# An antibody Fv against a LuxR family regulator

## The starting design and its footprint

The starting design was an antibody Fv modelled against a LuxR family transcriptional regulator from Actinomycetes, possibly just one domain of it. All structures and changes in binding described here were computed, and none was checked by experiment.

Target: MAAVAPGPLSALTPQQLRVARHVAEGLTNREVAAVLALSHRTVDHHLRNVFAALGIRSRVQLVHALIPLSPRPAEARR

Starting design: VH: QVQLVQSGAEVKKPGSSVKVSCKVSGGIFSNTAFNWVRQAPGQGLEWMGRILIIYGITNYAQKFQGRVTITADESTSTAYMELSSLRSEDTAVYYCARRSRTPATSIWGQGTMVTVSS VL: DIQMTQSPSSLSASVGDRVTITCQASQDILFLLNWYQHKPGKAPNLLISDASFLATGVPSRFSGSGSGTHFTFTISSLQPEDIATYYCQHTYLLYLITFGQGTKLEIK

In silico complex, binder last:
């Protein structure tokens, strides 16, 4: 698996990148706000700008842009 | 307070497999990534891989591709790391870790010593 | 992979000394670098995230700086409890994380 090139992510401000990375790790906007000591409105604003900068419309698309998909093994324990 | 409790020490023979468990208590299991890190005697910390449970994504360090499998069982709030085809150089302390969702810090299990004896 | 090289590999210093450890990345990783402390018999402990932000509960004598490829970790006044091995860790690629080789700190 090749590393994701830094190109599109370099267009993000440091705070936008922090927001994007936390969202990609599964945190809700409210949780991201708490971690970064920001209002949830500020996080929403940053996330909207991240979507615009990356040309995406959803959190799932953000995850794919930041974390290449791997097959989920059927052996996941139940 | 969230805690990660790992399974006990194991002694394994070369060529076998080991499966280390990491149980989450006191918090939400499915909303975070679990990382596996090991430290062999006299060596530094070495990241092995991770699972991002909410999205069903796993990633492995190239060194361990083909030998490591990281899984999760949401019903028991437990993550697992299985390492196959064990060698003596796989003797190490294995840690599971996750980030704290609030505040900004990390949470680590107590470590599991795996000894691969000749 | 992104290679992380720490300097020095080990050092000895006296209580009260200013200690500096550096970390060099093989490519630009922006500010996406953490510093960990690892004491014998304990789990690793996050000290600094994103190059310069102290983790919760970490004493203010610890600090970090840098961006791009060069990063610095500093203990302003070394204390006896700071005996540990220190690691930098990049988090630039969410799916590929690498630790530096570590810096073993001893007190004279």
């Amino acid at each position: 698996m090749a590393a994701v090139a830094p190109g599109p992510l370099s267009a993000l401000t440091p705070q936008q990148l922090r927001v994007a990375r936390h969202v990609a790790e599964g945190l809700t906007n409210r949780e991201v706000a708490a971690v970064l000591a920001l209002s949830h409105r500020t996080v929403d604003h940053h996330l909207r700008n991240v979507f615009a900068a990356l040309g995406i419309r959803s959190r799932v698309q953000l995850v794919h842009a930041l974390i290449p998909l791997s097959p989920r093994p059927a052996e996941a324990r139940r | 307070q969230v805690q990660l409790v790992q399974s006990g020490a194991e002694v394994k023979k070369p060529g076998s497999s080991v499966k280390v468990s990491c149980k989450v208590s006191g918090g939400i299991f499915s909303n975070t990534a679990f990382n596996w890190v090991r430290q062999a005697p006299g060596q530094g910390l070495e990241w092995m891989g991770r699972i991002l449970i909410i999205y069903g994504i796993t990633n492995y360090a190239q060194k361990f591709q083909g030998r490591v499998t990281i899984t999760a069982d949401e019903s028991t709030s437990t993550a697992y790391m299985e390492l196959s085809s064990l060698r003596s150089e796989d003797t190490a302390v294995y840690y599971c870790a996750r980030r704290s969702r609030t505040p900004a810090t990390s949470i680590w299990g107590q470590g599991t010593m795996v000894t691969v004896s000749s | 992979d992104i290679q992380m090289t720490q300097s020095p590999s080990s050092l000895s210093a006296s209580v009260g000394d200013r200690v500096t450890i550096t970390c060099q990345a093989s490519q630009d990783i922006l500010f996406l670098l953490n510093w960990y402390q690892h004491k014998p018999g304990k789990a690793p402990n996050l000290l600094i995230s994103d190059a310069s932000f102290l983790a919760t509960g970490v004493p203010s004598r610890f600090s970090g700086s840098g961006s791009g490829t060069h990063f610095t970790f500093t203990i302003s006044s070394l204390q006896p409890e700071d005996i540990a091995t220190y690691y930098c860790q990049h988090t630039y690629l969410l799916y590929l994380i690498t630790f530096g080789q570590g810096t073993k700190l001893e007190i004279k």

Binder residues are marked HC (heavy chain) or LC (light chain), and unmarked residues belong to the target. Numbering runs sequentially along each chain.

The light chain lay across a target helix. LC F31 and LC L32 covered L17, LC D50 formed a salt bridge with R18, and LC T91 hydrogen-bonded to R21. The heavy chain met an acidic patch, pairing HC R99 with E25 and HC R101 with E31, while HC Y55 rested on G26 and V63.

## CDR-L3 and the neighbouring loops

The first mutant combined HC L52A, HC R99P, HC T102D and LC Y95E, and was a poorer predicted binder. It could not be placed reliably on the target, so its contacts were unknown. The original side chains had touched E25, H22, A34 and I67, among others. Giving up so much together may have been the problem, but no single swap could be blamed.

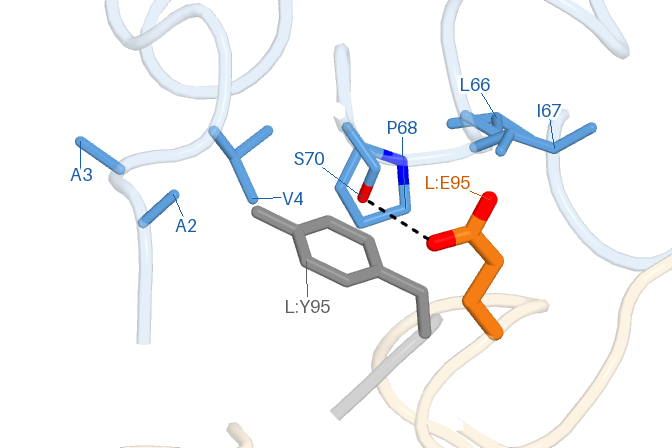
LC Y95E near V4, I67 and P68, with the old side chain gray, the new one orange and target residues blue. Dashes in these pictures mark polar contacts in a single prediction; the text goes by what most predictions agree on, which may be fewer bonds.

With LC F53Q and LC T91W, predicted binding stayed about level. LC Q53 only grazed R18, as the phenylalanine had. LC W91 packed against R21 where threonine had made hydrogen bonds, so packing may have compensated for their loss. Neither swap was kept.

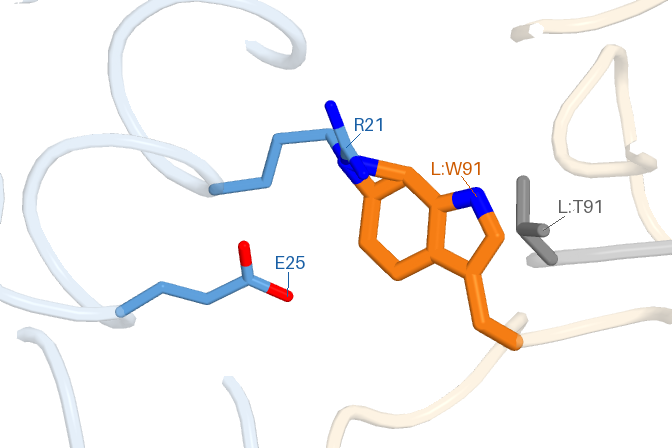
LC T91W beside R21 and E25.

LC L30Q with LC Y95N gave a better predicted binder. LC Q30 settled against L17, which the leucine had only brushed. LC N95 held on to I67 but gave up the tyrosine's contacts with A3, V4 and P68, suggesting that these were dispensable. HC Y55 also gained a hydrogen bond to R59. The pair was carried forward as the best design so far.

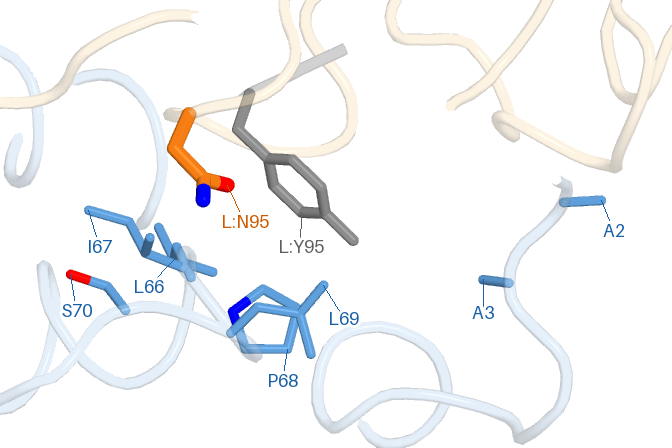
LC Y95N near L66, I67 and P68.

LC F53Y, tried alone, left the modelled interface about as good as before. The tyrosine reached L36, whereas phenylalanine had made no lasting contact. That addition apparently counted for little, and it was not retained.

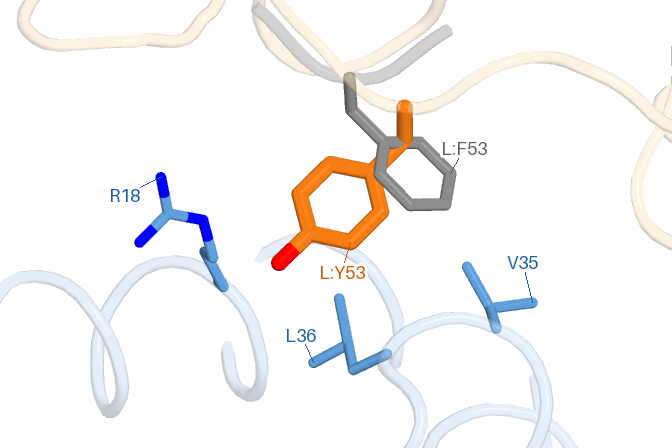
LC F53Y with R18, V35 and L36.

## The heavy-chain edge near G26 and V35

HC P103E came next, and the modelled interface improved. Proline had made no stable contact, and glutamate merely skimmed V35, which does not explain the gain. Packing did appear between HC R99 and H22 and between LC D50 and R18, so removing the rigid proline may have let CDR-H3 settle differently. This mutant became the best design so far.

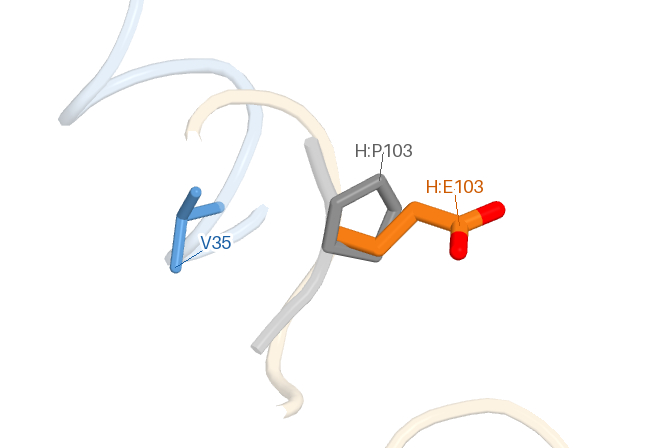
HC P103E beside V35.

After HC N31R, HC I57V, LC S49L and LC Y92D, the modelled interface deteriorated. LC D92 lost the tyrosine's packing on L9 and its backbone hydrogen bond to R21, while the shorter HC V57 loosened its hold on V63. HC R31 and LC L49 made only glancing contacts, like their predecessors. HC R99 also ended up near the similarly charged R21. Lost hydrophobic packing and repulsion were both plausible costs, and the set was dropped.

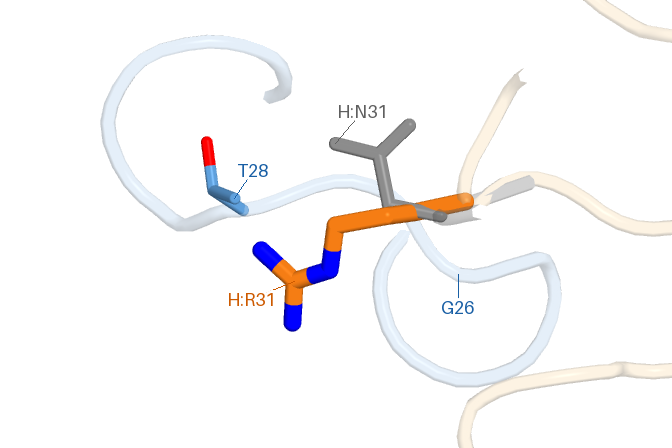
HC N31R near G26 and T28, with the old binder laid onto the new pose.

Combining HC N31R, LC F53Y and LC Y92L made no appreciable difference to predicted binding. HC R31 approached the positive R59, and LC Y53 packed on R18 as phenylalanine had. LC L92 lost L9 but kept the backbone bond to R21, so an aromatic ring there seemed optional. The best design so far stood.

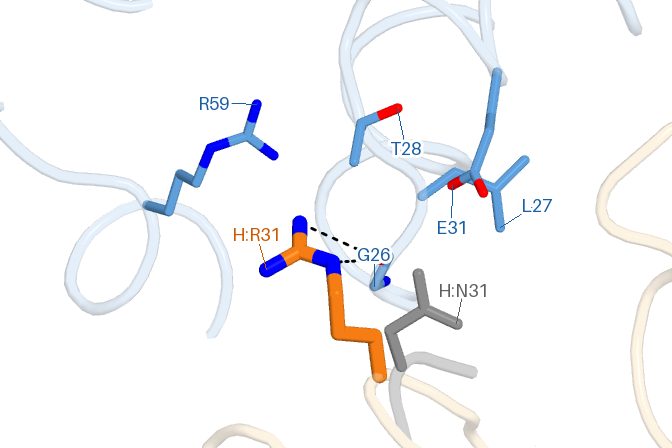
HC N31R among G26, T28, E31 and R59.

The mutant carrying HC N31F, HC T102V and LC N95W was a poorer predicted binder and was discarded. HC F31 and HC V102 remained at the fringe, while LC W95 extended the contact with I67 along P68, L69 and S70. Meanwhile E25 lost its backbone hydrogen bond with HC A33 and its packing with HC L52. Extra contact at the rim apparently could not make up for a looser grip on E25.

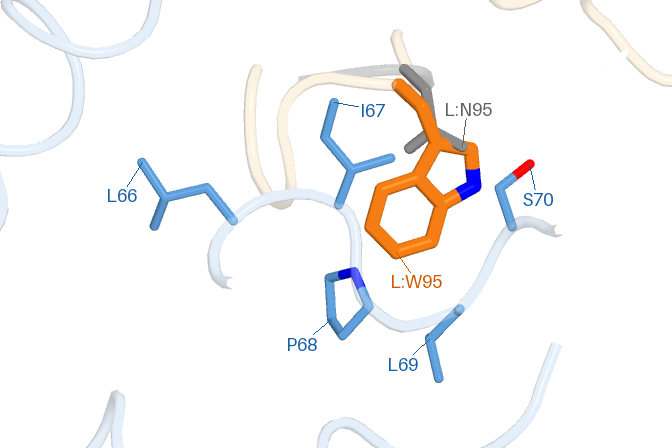
LC N95W alongside I67, P68, L69 and S70.

## CDR-H3, CDR-L3 and the surface from R21 to E31

The modelled interface deteriorated with HC R101E, LC L32F and LC L94P. HC E101 replaced a salt bridge to E31 with two negative charges side by side, a likely penalty. LC F32 kept the leucine's contacts with L17 and R21. LC P94 held L66 but lost I67, and the backbone bond from LC T91 to R21 disappeared. None of these swaps went forward.

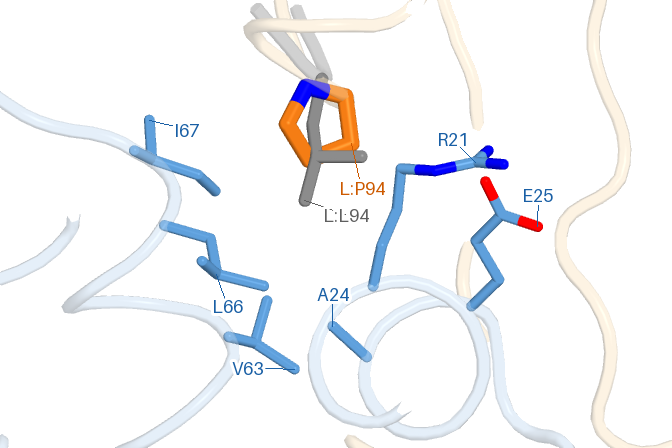
LC L94P near R21, L66 and I67.

HC N31R, HC R101T, LC L93Y and LC L96R together produced a better predicted binder. HC T101 packed on E31 without a salt bridge, suggesting that this position could do without a positive charge. LC Y93 stayed on P68, HC R31 lost even the asparagine's light contacts, and LC R96 just reached S70. The gain may have come from elsewhere, since HC R50 now paired with E25 and HC L52 met V63. All four swaps entered the best design so far.

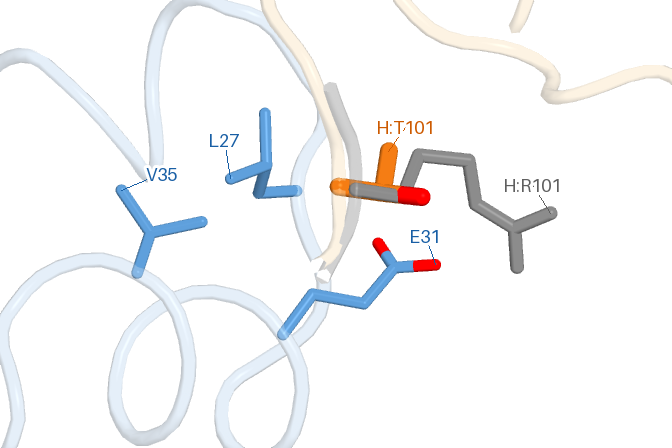
HC R101T with L27, E31 and V35.

HC R99Y with LC T91S made a much poorer predicted binder and was rejected. The arginine had hydrogen-bonded to H22 and packed on H22 and L27, but the tyrosine found no stable partner. LC S91 preserved the backbone bond to R21. Suspicion therefore fell on HC Y99, whose bulky ring may not have fitted, although it was not tested alone.

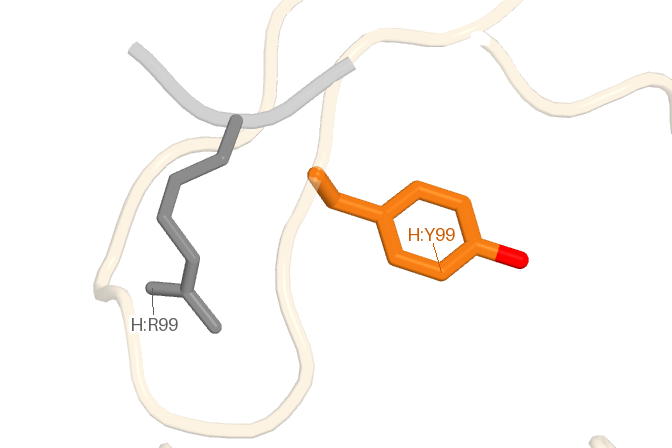
HC R99Y, with the old binder laid onto the new pose and no target residue close enough to be drawn.

With HC R99P, LC F31I and LC L94I, the modelled interface improved. HC P99 gave up H22 but kept L27, and LC I31 gave up R18 but kept P14 and L17. LC I94 moved from R21 onto the hydrophobic L66 and I67, adding a backbone hydrogen bond with L66. HC A104 reached V35 and LC Q30 bonded to the backbone of L9, although the HC R50 salt bridge and the CDR-L3 backbone bonds to R21 were lost.

These swaps were adopted into the best design so far. Arginine was evidently not essential at HC 99, and the proline, also present in the first mutant, was acceptable in this setting.

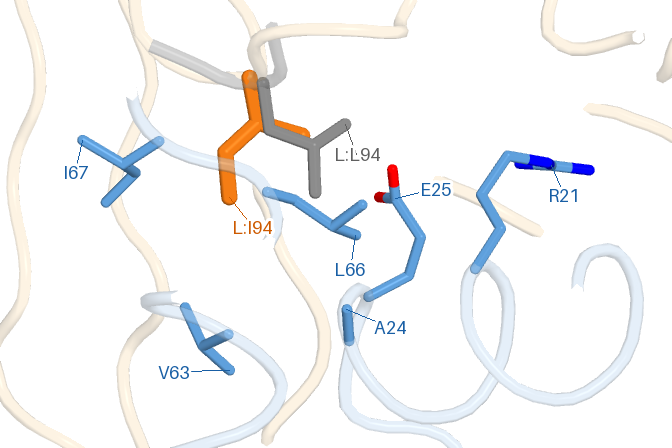
LC L94I near R21, L66 and I67.

## The hydrophobic patches around L36 and L66

LC S52A, LC F53Y, LC Y93L and LC I94L left predicted binding essentially unchanged, and were not kept. LC A52 lost a faint contact with R18, and LC Y53 held R18 but not L36. The restored leucines still covered P68, L66 and I67, and the backbone bond with L66 survived. The earlier gains thus seemed not to depend on the exact side chains at LC 93 and LC 94.

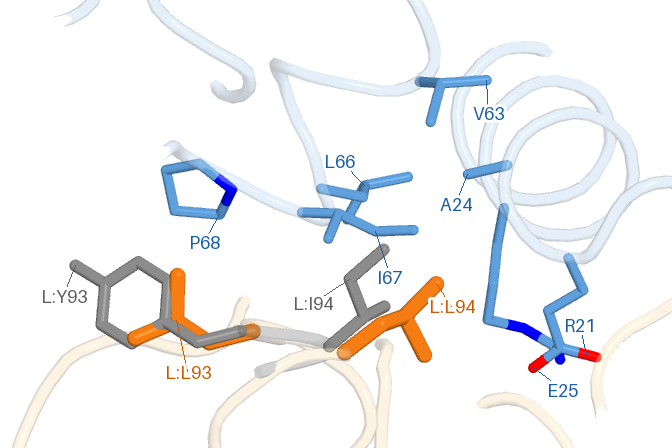
LC I94L and LC Y93L near L66, I67 and P68.

LC F53Y alone, on this newer background, was neither a better nor a poorer predicted binder. Both rings packed on R18 and L36, and the tyrosine added a hydrogen bond to the L36 backbone. Such a bond may only replace one with water. Phenylalanine stayed.

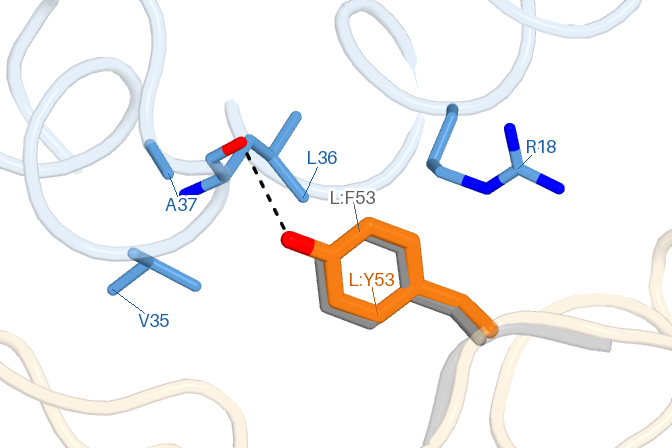
LC F53Y with R18, L36 and A37.

For HC A33L, HC R50K, HC Y55R and LC I94S, the modelled interface came out about even. The pose shifted, HC R55 loosened its contact with V60 and V63, and LC S94 left L66 and I67. HC K50 remained peripheral. HC L33 added packing on E25 while keeping its backbone bond, and HC R31 paired with E31, perhaps offsetting the losses. The set was not adopted.

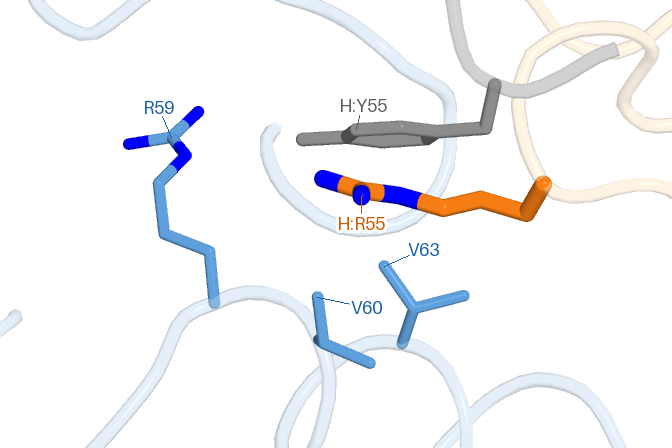
HC Y55R beside R59, V60 and V63.

## The whole interface

The overall best was the mutant that introduced HC R99P, LC F31I and LC L94I. It also carried HC N31R, HC R101T, HC P103E, LC L30Q, LC L93Y, LC Y95N and LC L96R. It was a far better predicted binder than the starting design, with a confidently modelled interface.

Final design: VH: QVQLVQSGAEVKKPGSSVKVSCKVSGGIFSRTAFNWVRQAPGQGLEWMGRILIIYGITNYAQKFQGRVTITADESTSTAYMELSSLRSEDTAVYYCARPSTTEATSIWGQGTMVTVSS VL: DIQMTQSPSSLSASVGDRVTITCQASQDIQILLNWYQHKPGKAPNLLISDASFLATGVPSRFSGSGSGTHFTFTISSLQPEDIATYYCQHTYYINRITFGQGTKLEIK

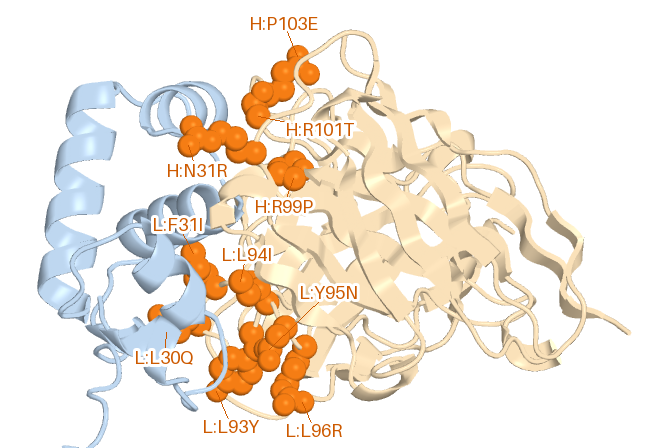
The final complex, with the target pale blue, the binder pale orange and side chains that differ from the start as orange spheres.

Since most swaps came in groups, the preferences at single positions remained inferences. On the light chain, the predictions favored glutamine at LC 30 for the L9 and S10 backbone, aliphatic residues at LC 31 and LC 32 over L17, and aspartate at LC 50 for R18 and R21. Either phenylalanine or tyrosine served at LC 53, and either isoleucine or leucine at LC 94 against L66 and I67.

On the heavy chain, they favored the HC 33 backbone bond to E25, with hydrophobic residues at HC 52 and HC 55 covering V63. In CDR-H3 they favored compact, neutral residues at HC 99 and HC 101, facing L27 and E31, and glutamate over proline at HC 103. The choices to avoid, all seen in poorer predicted binders, were tyrosine at HC 99, an acid at HC 101 or LC 92, and added bulk at the rim that came with a looser hold on E25.